Reading an Interface: A Nanobody on a YCII-Related Protein

The surface to be covered is mostly helical, with a loop and strand residues at its edges. Greasy side chains sit there among acids, lysines and small polar groups, so a binder has to match both oil and charge. The target is a bacterial YCII-related domain-containing protein, and the binder is a nanobody. All structures here are computed models, and whether an edit strengthens, weakens or preserves binding was also judged by computation, not measured.

Target sequence: MNYYALTYKTADNYLEERPKYRAEHLKLATEFVEKGYLVLGGAMENPADEALLIFKAESDKIAISFAENDPYVKNGLVKLWSVRKWNVVVNSFEK
Starting binder sequence: DVQLQASGGGSVQAGGSLRLSCVASQNIVDDYSMGWYRQVPGSQRERVALIVEDATFYAGSVEGRFTISRDNAKNSIYLQMNNLKPEDSAVYYCRAAYYKEYWGQGTQVTVSS

Residues are numbered sequentially along each chain shown. In the starting model, binder F57 packs on the target's E31, F32, K35 and Y37, while binder V52 covers K61, I62 and S65. Binder D31 forms a salt bridge with the target's K61, and binder R47 forms one with E31. Binder R95, Y98 and Y99 reach E68, N69, I64 and W81.

Each variant is built on the working design, the best so far by score. Only a variant that scores above it replaces it.

1. Problem: Binder A97, in CDR3, becomes serine (A97S). What does a small polar group do here?
Solution: The variant is superior by the score and becomes the working design. A97 only packs on the target's E68, whereas S97 hydrogen-bonds to it. Probably the added polarity suits this acidic neighbor. Binder Y98 also gains a hydrogen bond to the target's D60, while S33 and L50 each lose a packing contact.

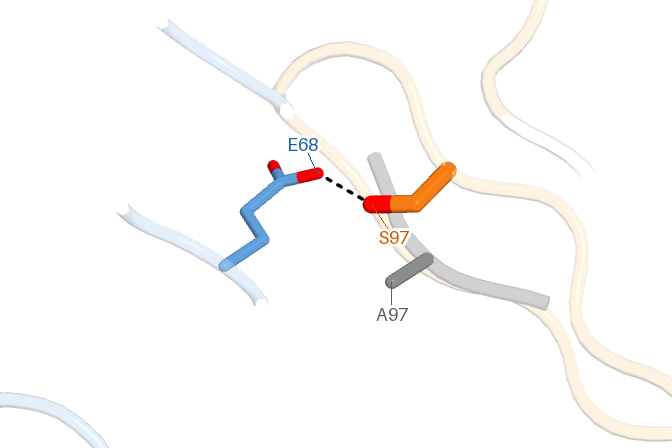
Close-up of A97S, with the old side chain gray, the new one orange and the target's E68 blue. Here and below, any dashes link polar atoms that lie close in one sampled model; the description keeps to bonds found in a majority of the models.

2. Problem: Binder F57, in CDR2, becomes arginine (F57R). Can a long, charged side chain take the place of an aromatic one?
Solution: Predicted binding is sharply reduced, and F57 stays. The phenylalanine packs on the target's E31, F32, K35 and Y37. With arginine, the model settles on no reliable placement, so there are no new contacts to read. A likely reason is that a charged group is a poor substitute for a greasy one against F32 and Y37.

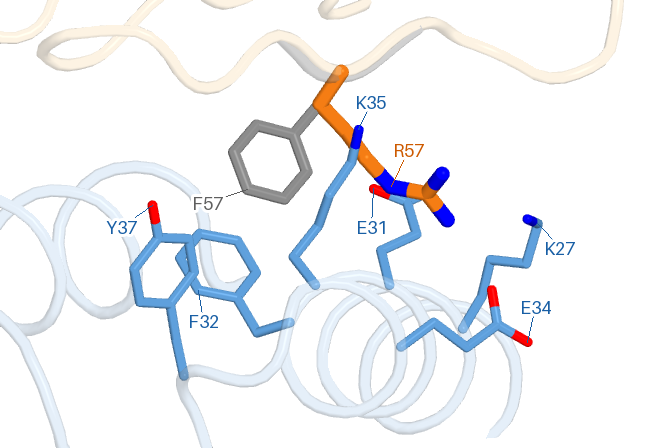
Close-up of F57R, laid onto the earlier design's pose, with the target's K27, E31, F32, E34, K35 and Y37.

3. Problem: Two CDR2 edits arrive together in the binder: V52N, greasy to polar, and A55F, tiny to bulky. How does the pair fare?
Solution: The variant scores far below the working design, which is kept. V52 packs on the target's K61, I62 and S65, and A55 packs on Y37. The pair leaves the modelled pose uncertain, so neither replacement has contacts to trust. Polarity at 52 or bulk at 55 could be at fault; this variant cannot separate them.

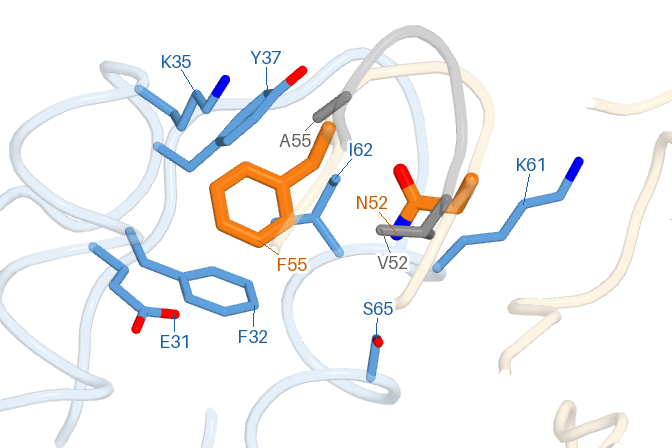
Close-up of V52N and A55F, laid onto the earlier design's pose, with the target's E31, F32, K35, Y37, K61, I62 and S65.

4. Problem: Binder D31, in CDR1, becomes glycine (D31G), and V52, in CDR2, becomes tryptophan (V52W). What comes of losing an acid and gaining a large ring system?
Solution: Together the edits are predicted to weaken binding greatly, and neither is carried forward. D31 has a salt bridge with the target's K61, which glycine, lacking a side chain, cannot make. V52 packs on K61, I62 and S65, where tryptophan may be too large. The variant's own placement is unreliable, so the blame stays shared.

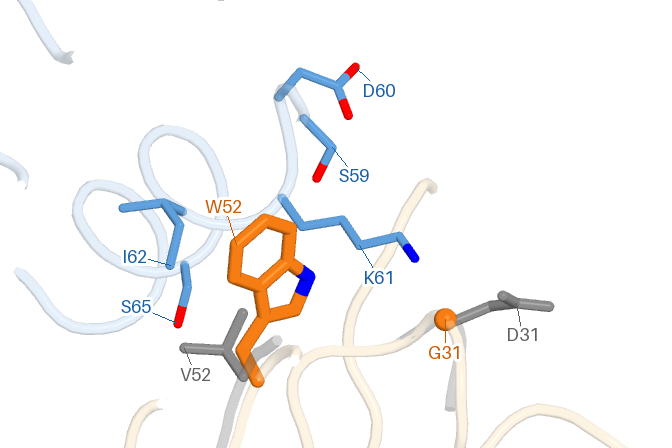
Close-up of V52W and D31G, laid onto the earlier design's pose, with the target's S59, D60, K61, I62 and S65.

5. Problem: A hydroxyl is added at one binder position and removed at another: F57Y in CDR2 and Y98F in CDR3. Does the exchange balance out?
Solution: It does not; predicted affinity falls steeply, and the working design stands. Y98 hydrogen-bonds to the target's D60 and packs on D60, K61 and I64. Phenylalanine has no hydroxyl with which to keep that bond. F57 packs on E31, F32, K35 and Y37, where tyrosine brings extra polarity. No dependable pose emerges, and the two effects cannot be told apart.

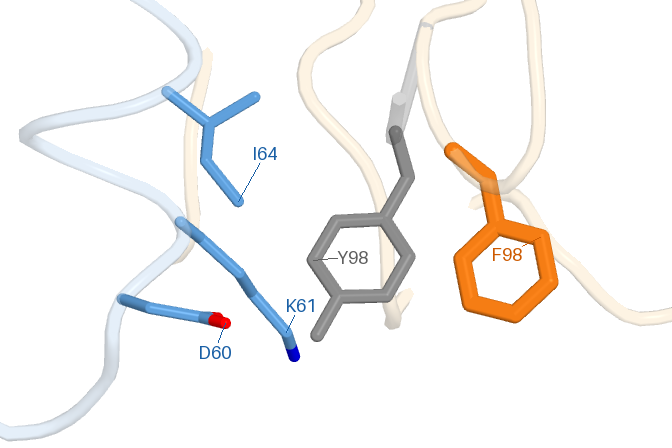
Close-up of Y98F, laid onto the earlier design's pose, with the target's D60, K61 and I64.

6. Problem: Binder Y99, in CDR3, becomes arginine (Y99R). What happens when an aromatic side chain gives way to a positive one?
Solution: Predicted binding is improved, and R99 joins the working design. Y99 packs on the target's I64 and W81, and its backbone hydrogen-bonds to E68. R99 keeps the I64 packing and the backbone bond but gives up W81. Those contacts alone do not explain a gain; a positive charge near the acids D60 and E68 may help.

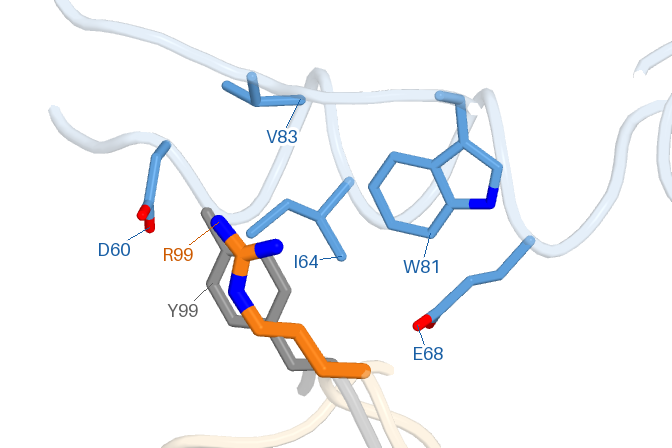
Close-up of Y99R, with the target's D60, I64, E68, W81 and V83.

7. Problem: Binder Y58, in CDR2, becomes glutamate (Y58E), and R95, in CDR3, becomes serine (R95S). Can the binder do without both original side chains?
Solution: The variant is far inferior by the score, so both originals remain. R95 hydrogen-bonds to the target's N69 and to the backbone of E68; S95 holds no steady contact. Y58 only grazes the target's E31, and E58 finds nothing lasting either. The lost arginine bonds are a plausible cause, though an acid near E31 could add to the harm.

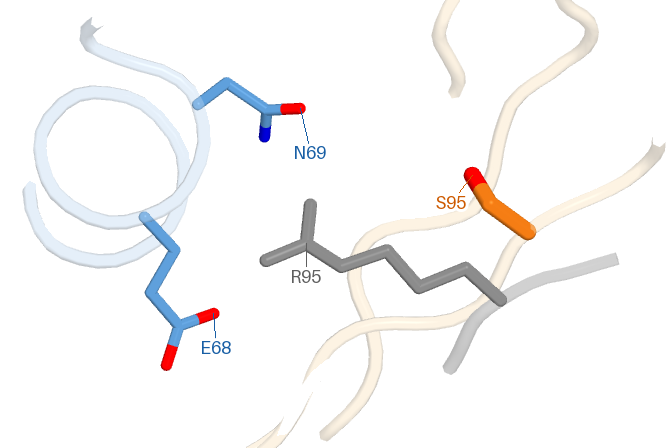
Close-up of R95S, with the target's E68 and N69.

8. Problem: Two binder acids change length: D31E in CDR1 grows, and E53D in CDR2 shrinks. Does it matter if the charges stay the same?
Solution: The pair is predicted to strengthen binding, and both edits are carried forward. D31's salt bridge with the target's K61 gives way to a backbone hydrogen bond from E31. E53 hydrogen-bonds to the target's S59; D53 keeps that bond and adds a salt bridge with K61. Shifting the acid that pairs with the lysine may help, but the edits' shares are unknown.

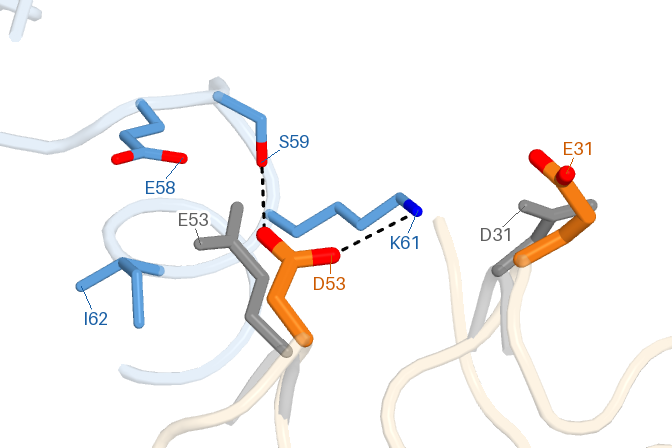
Close-up of E53D and D31E, with the target's E58, S59, K61 and I62.

9. Problem: Binder S97, in CDR3, becomes threonine (S97T), which keeps the hydroxyl and adds a methyl group. Is the difference trivial?
Solution: Far from it: the variant scores well below the working design, which keeps its serine. Both S97 and T97 hydrogen-bond to the target's E68, so that bond cannot account for the drop. Nearby, binder R95 loses its packing on E68 and R47 its packing on N69. The extra bulk may disturb a tight fit, but the contacts explain this only in part.

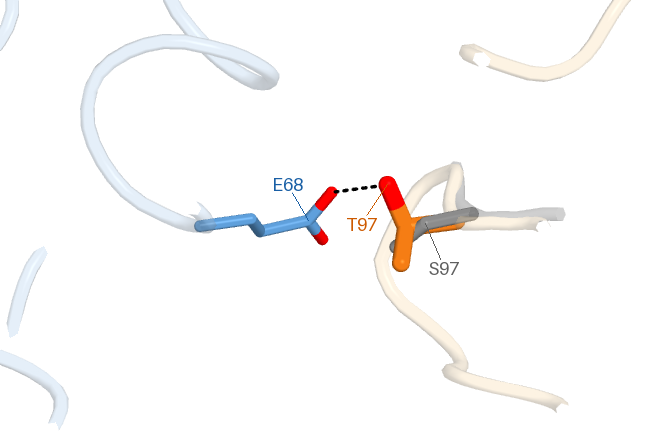
Close-up of S97T, with the target's E68.

10. Problem: Binder V52, in CDR2, becomes phenylalanine (V52F). Does a larger greasy side chain cover more?
Solution: Predicted affinity falls by a large margin, and V52 is retained. Valine packs on the target's K61, I62 and S65. The phenylalanine variant has no trustworthy pose, so its contacts remain unknown. Since both side chains are greasy, size is the likelier problem.

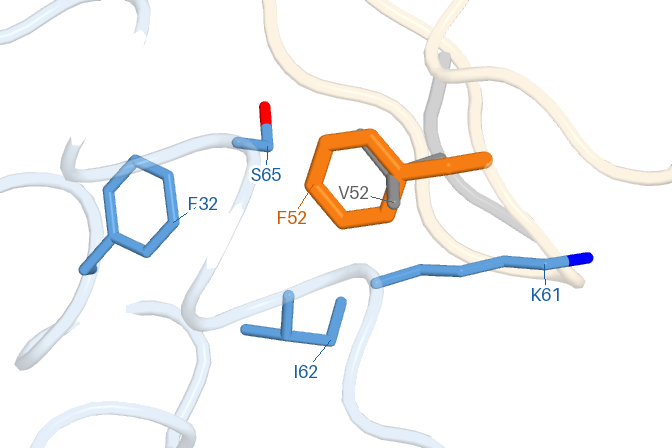
Close-up of V52F, with the target's F32, K61, I62 and S65.

11. Problem: Binder D53, in CDR2, becomes glycine (D53G). What is left when the side chain is removed?
Solution: Very little, it seems: the variant is much inferior by the score, and D53 stays. The aspartate hydrogen-bonds to the target's S59 and forms a salt bridge with K61. G53 merely brushes K61 and I62. Losing the charged group probably costs the most, although E31's backbone bond to K61 disappears as well.

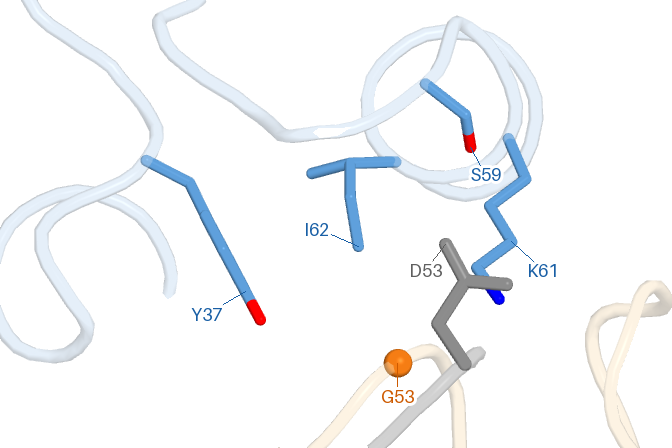
Close-up of D53G, with the target's Y37, S59, K61 and I62.

12. Problem: Binder S97, in CDR3, becomes aspartate (S97D). How does a negative charge behave at this spot?
Solution: It is predicted to weaken binding severely, so serine holds its place. S97 hydrogen-bonds to the target's E68. D97 packs on that same residue, but with like charge facing like charge. Repulsion between the two acids is the probable reason.

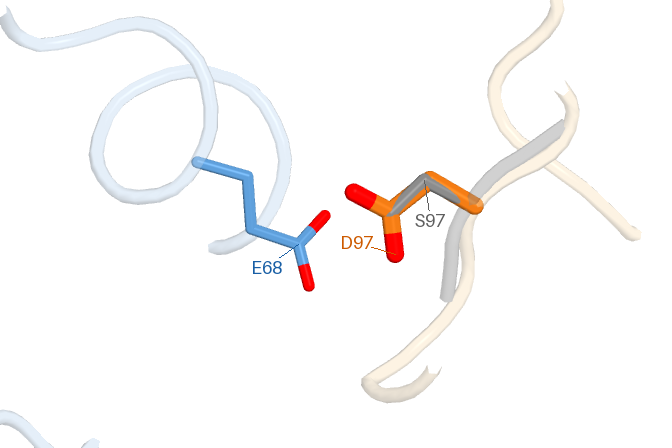
Close-up of S97D, with the target's E68.

13. Problem: Binder D53, in CDR2, becomes asparagine (D53N), similar in size but uncharged. Is shape enough?
Solution: Not by this prediction: the variant scores below the working design, a plain loss, and is set aside. D53's hydrogen bond to the target's S59 and salt bridge with K61 both go, leaving N53 in light contact with S59, K61 and I62. The missing negative charge is the likely cause.

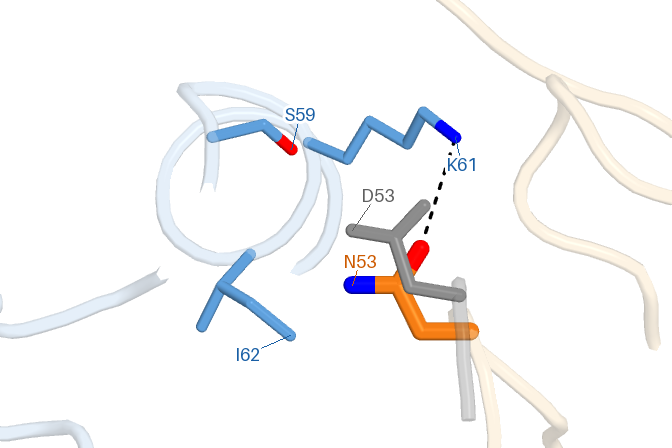
Close-up of D53N, with the target's S59, K61 and I62.

14. Problem: Binder Y58, in CDR2, becomes histidine (Y58H). How much does this side chain matter?
Solution: Predicted binding is essentially unchanged, and the working design keeps Y58. Tyrosine and histidine alike have only marginal contact with the target's E31. With so little at stake in the interface, a neutral result makes sense.

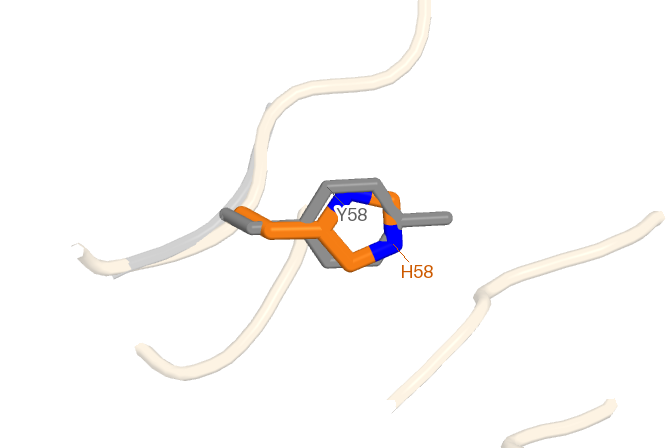
Close-up of Y58H, where no target residue is close enough to be drawn.

15. Problem: Binder F57, in CDR2, becomes leucine (F57L), and S97, in CDR3, becomes arginine (S97R). What does this pairing do?
Solution: The variant lands far below the working design by the score, and neither edit is kept. F57 packs on the target's E31, F32, K35 and Y37, while S97 hydrogen-bonds to E68. The model cannot place the altered binder with confidence, so contacts offer no explanation. Arginine's opposite charge to E68 does not rescue the pair, but which edit does the damage is open.

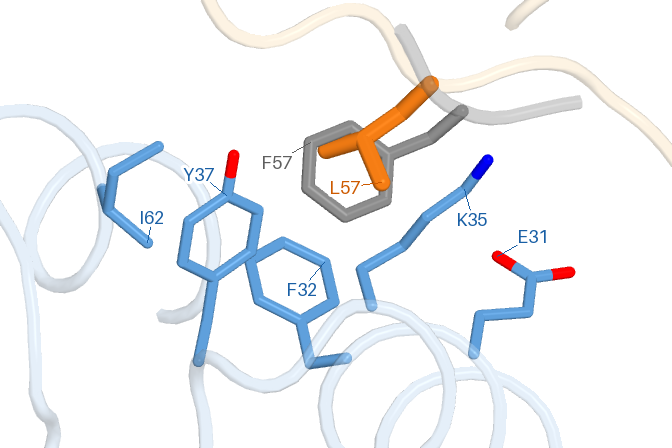
Close-up of F57L, with the target's E31, F32, K35, Y37 and I62.

16. Problem: Binder F57L is now tried alone. Is leucine, still greasy, an adequate stand-in for phenylalanine?
Solution: No; predicted binding is again greatly reduced, and F57 remains. L57 still packs on the target's E31, F32 and K35 but loses Y37. The missing aromatic ring is a reasonable explanation. This edit is damaging by itself, which leaves the effect of S97R in the previous variant unresolved.

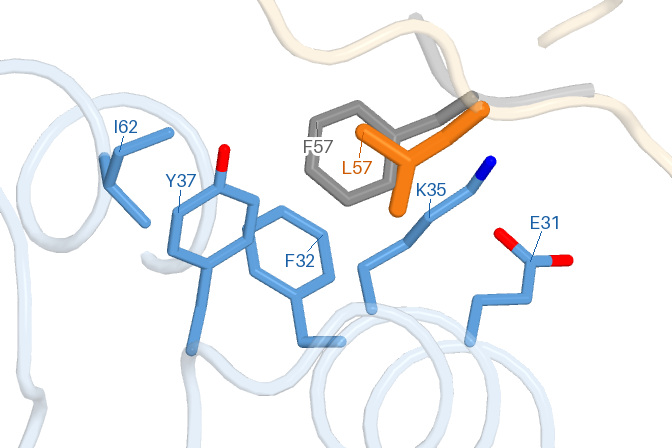
Close-up of F57L made alone, with the target's E31, F32, K35, Y37 and I62.

17. Problem: Binder L50, in CDR2, becomes valine (L50V), a slightly smaller greasy side chain. Is the trim noticed?
Solution: Hardly: the variant scores level with the working design, which is left as it is. L50 packs on the target's N69, and V50 touches S65 and N69 only lightly. Both side chains are greasy, and the contact given up seems to be worth little.

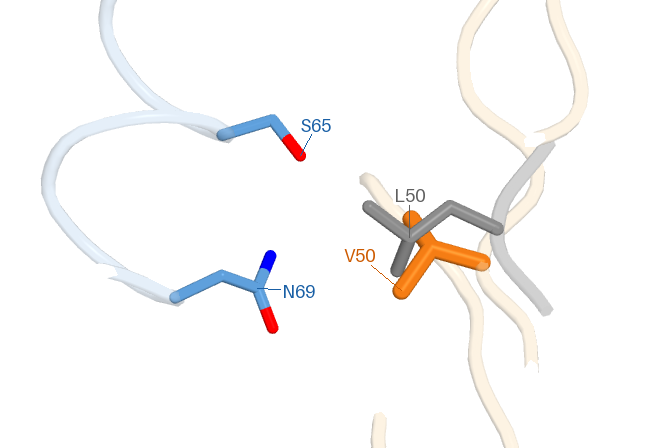
Close-up of L50V, with the target's S65 and N69.

18. Problem: Two binder tyrosines become histidines: Y58H in CDR2 and Y98H in CDR3. Can histidine serve at both places?
Solution: The pair is far inferior by the score, and both tyrosines stay. Y98's hydrogen bond to the target's D60 and its packing on D60, K61 and I64 vanish; H98 only skims E68. H58 touches E31 as faintly as Y58 does. Because Y58H alone is neutral, the loss most likely comes from Y98H.

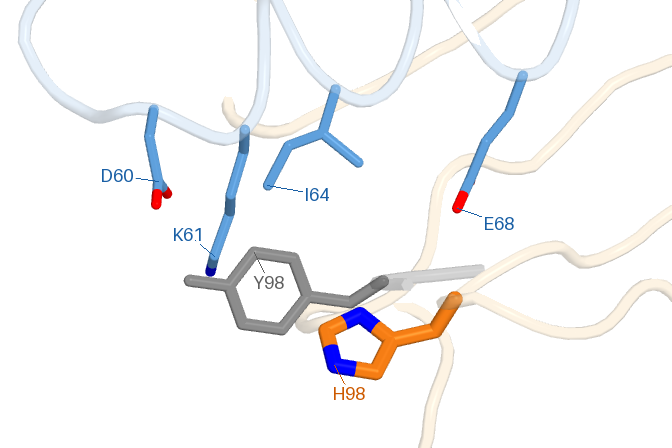
Close-up of Y98H, with the target's D60, K61, I64 and E68.

19. Problem: Binder S33, in CDR1, becomes alanine (S33A), losing its hydroxyl. Is that group needed?
Solution: Apparently not, since predicted affinity holds steady; the working design does not change. S33 lightly touches the target's K61 and S65, and A33 still meets S65. A hydroxyl without a firm bond probably contributes little.

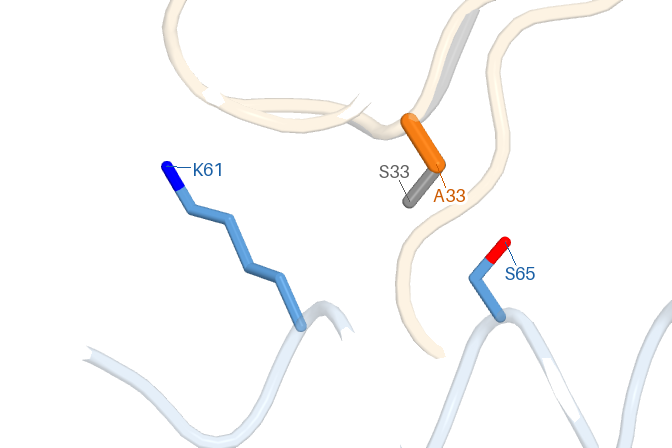
Close-up of S33A, with the target's K61 and S65.

The best design overall is the variant that brought in D31E and E53D, on top of A97S and Y99R. It scores far above the starting design, and its interface is modelled with confidence.

Final binder sequence: DVQLQASGGGSVQAGGSLRLSCVASQNIVDEYSMGWYRQVPGSQRERVALIVDDATFYAGSVEGRFTISRDNAKNSIYLQMNNLKPEDSAVYYCRASYRKEYWGQGTQVTVSS

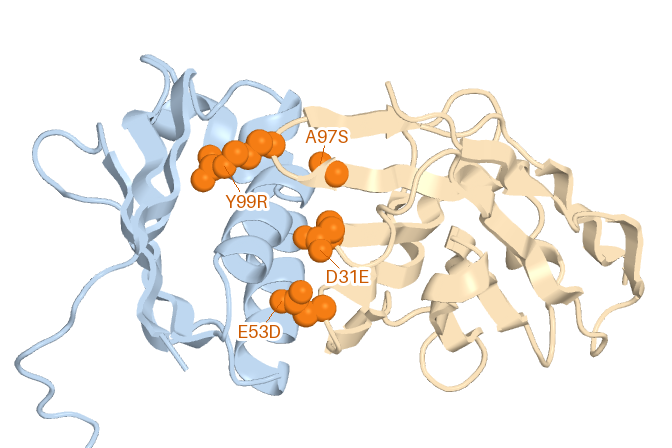
The whole final complex, with the target pale blue, the binder pale orange and the side chains that differ from the start shown as orange spheres.

What does this target want from a binder? The predictions favor a phenylalanine at binder position 57, packed against the target's E31, F32, K35 and Y37. Arginine and leucine each fail there alone; tyrosine was tried only alongside Y98F, so its own effect is open. Position 52 favors compact, greasy valine over the target's K61, I62 and S65. Phenylalanine fails there by itself, and the asparagine and tryptophan variants also fail, though each carried a second edit.

Near the target's K61, position 53 needs a negative charge: aspartate outscores asparagine and, by more, glycine. Glutamate at 31 belongs to the best design, but its separate value is untested. Near the target's E68, position 97 favors small, polar serine. Threonine and aspartate are best avoided, and arginine remains unsettled.

Tyrosine at 98 appears important for reaching the target's D60, K61 and I64. Arginine suits 99, where the final model also shows a salt bridge with D60. Keeping arginine at 95 looks wise, though its replacement was tested only together with Y58E. Positions 33, 50 and 58 tolerate the mild single edits tried, so they offer freedom more than predicted gain.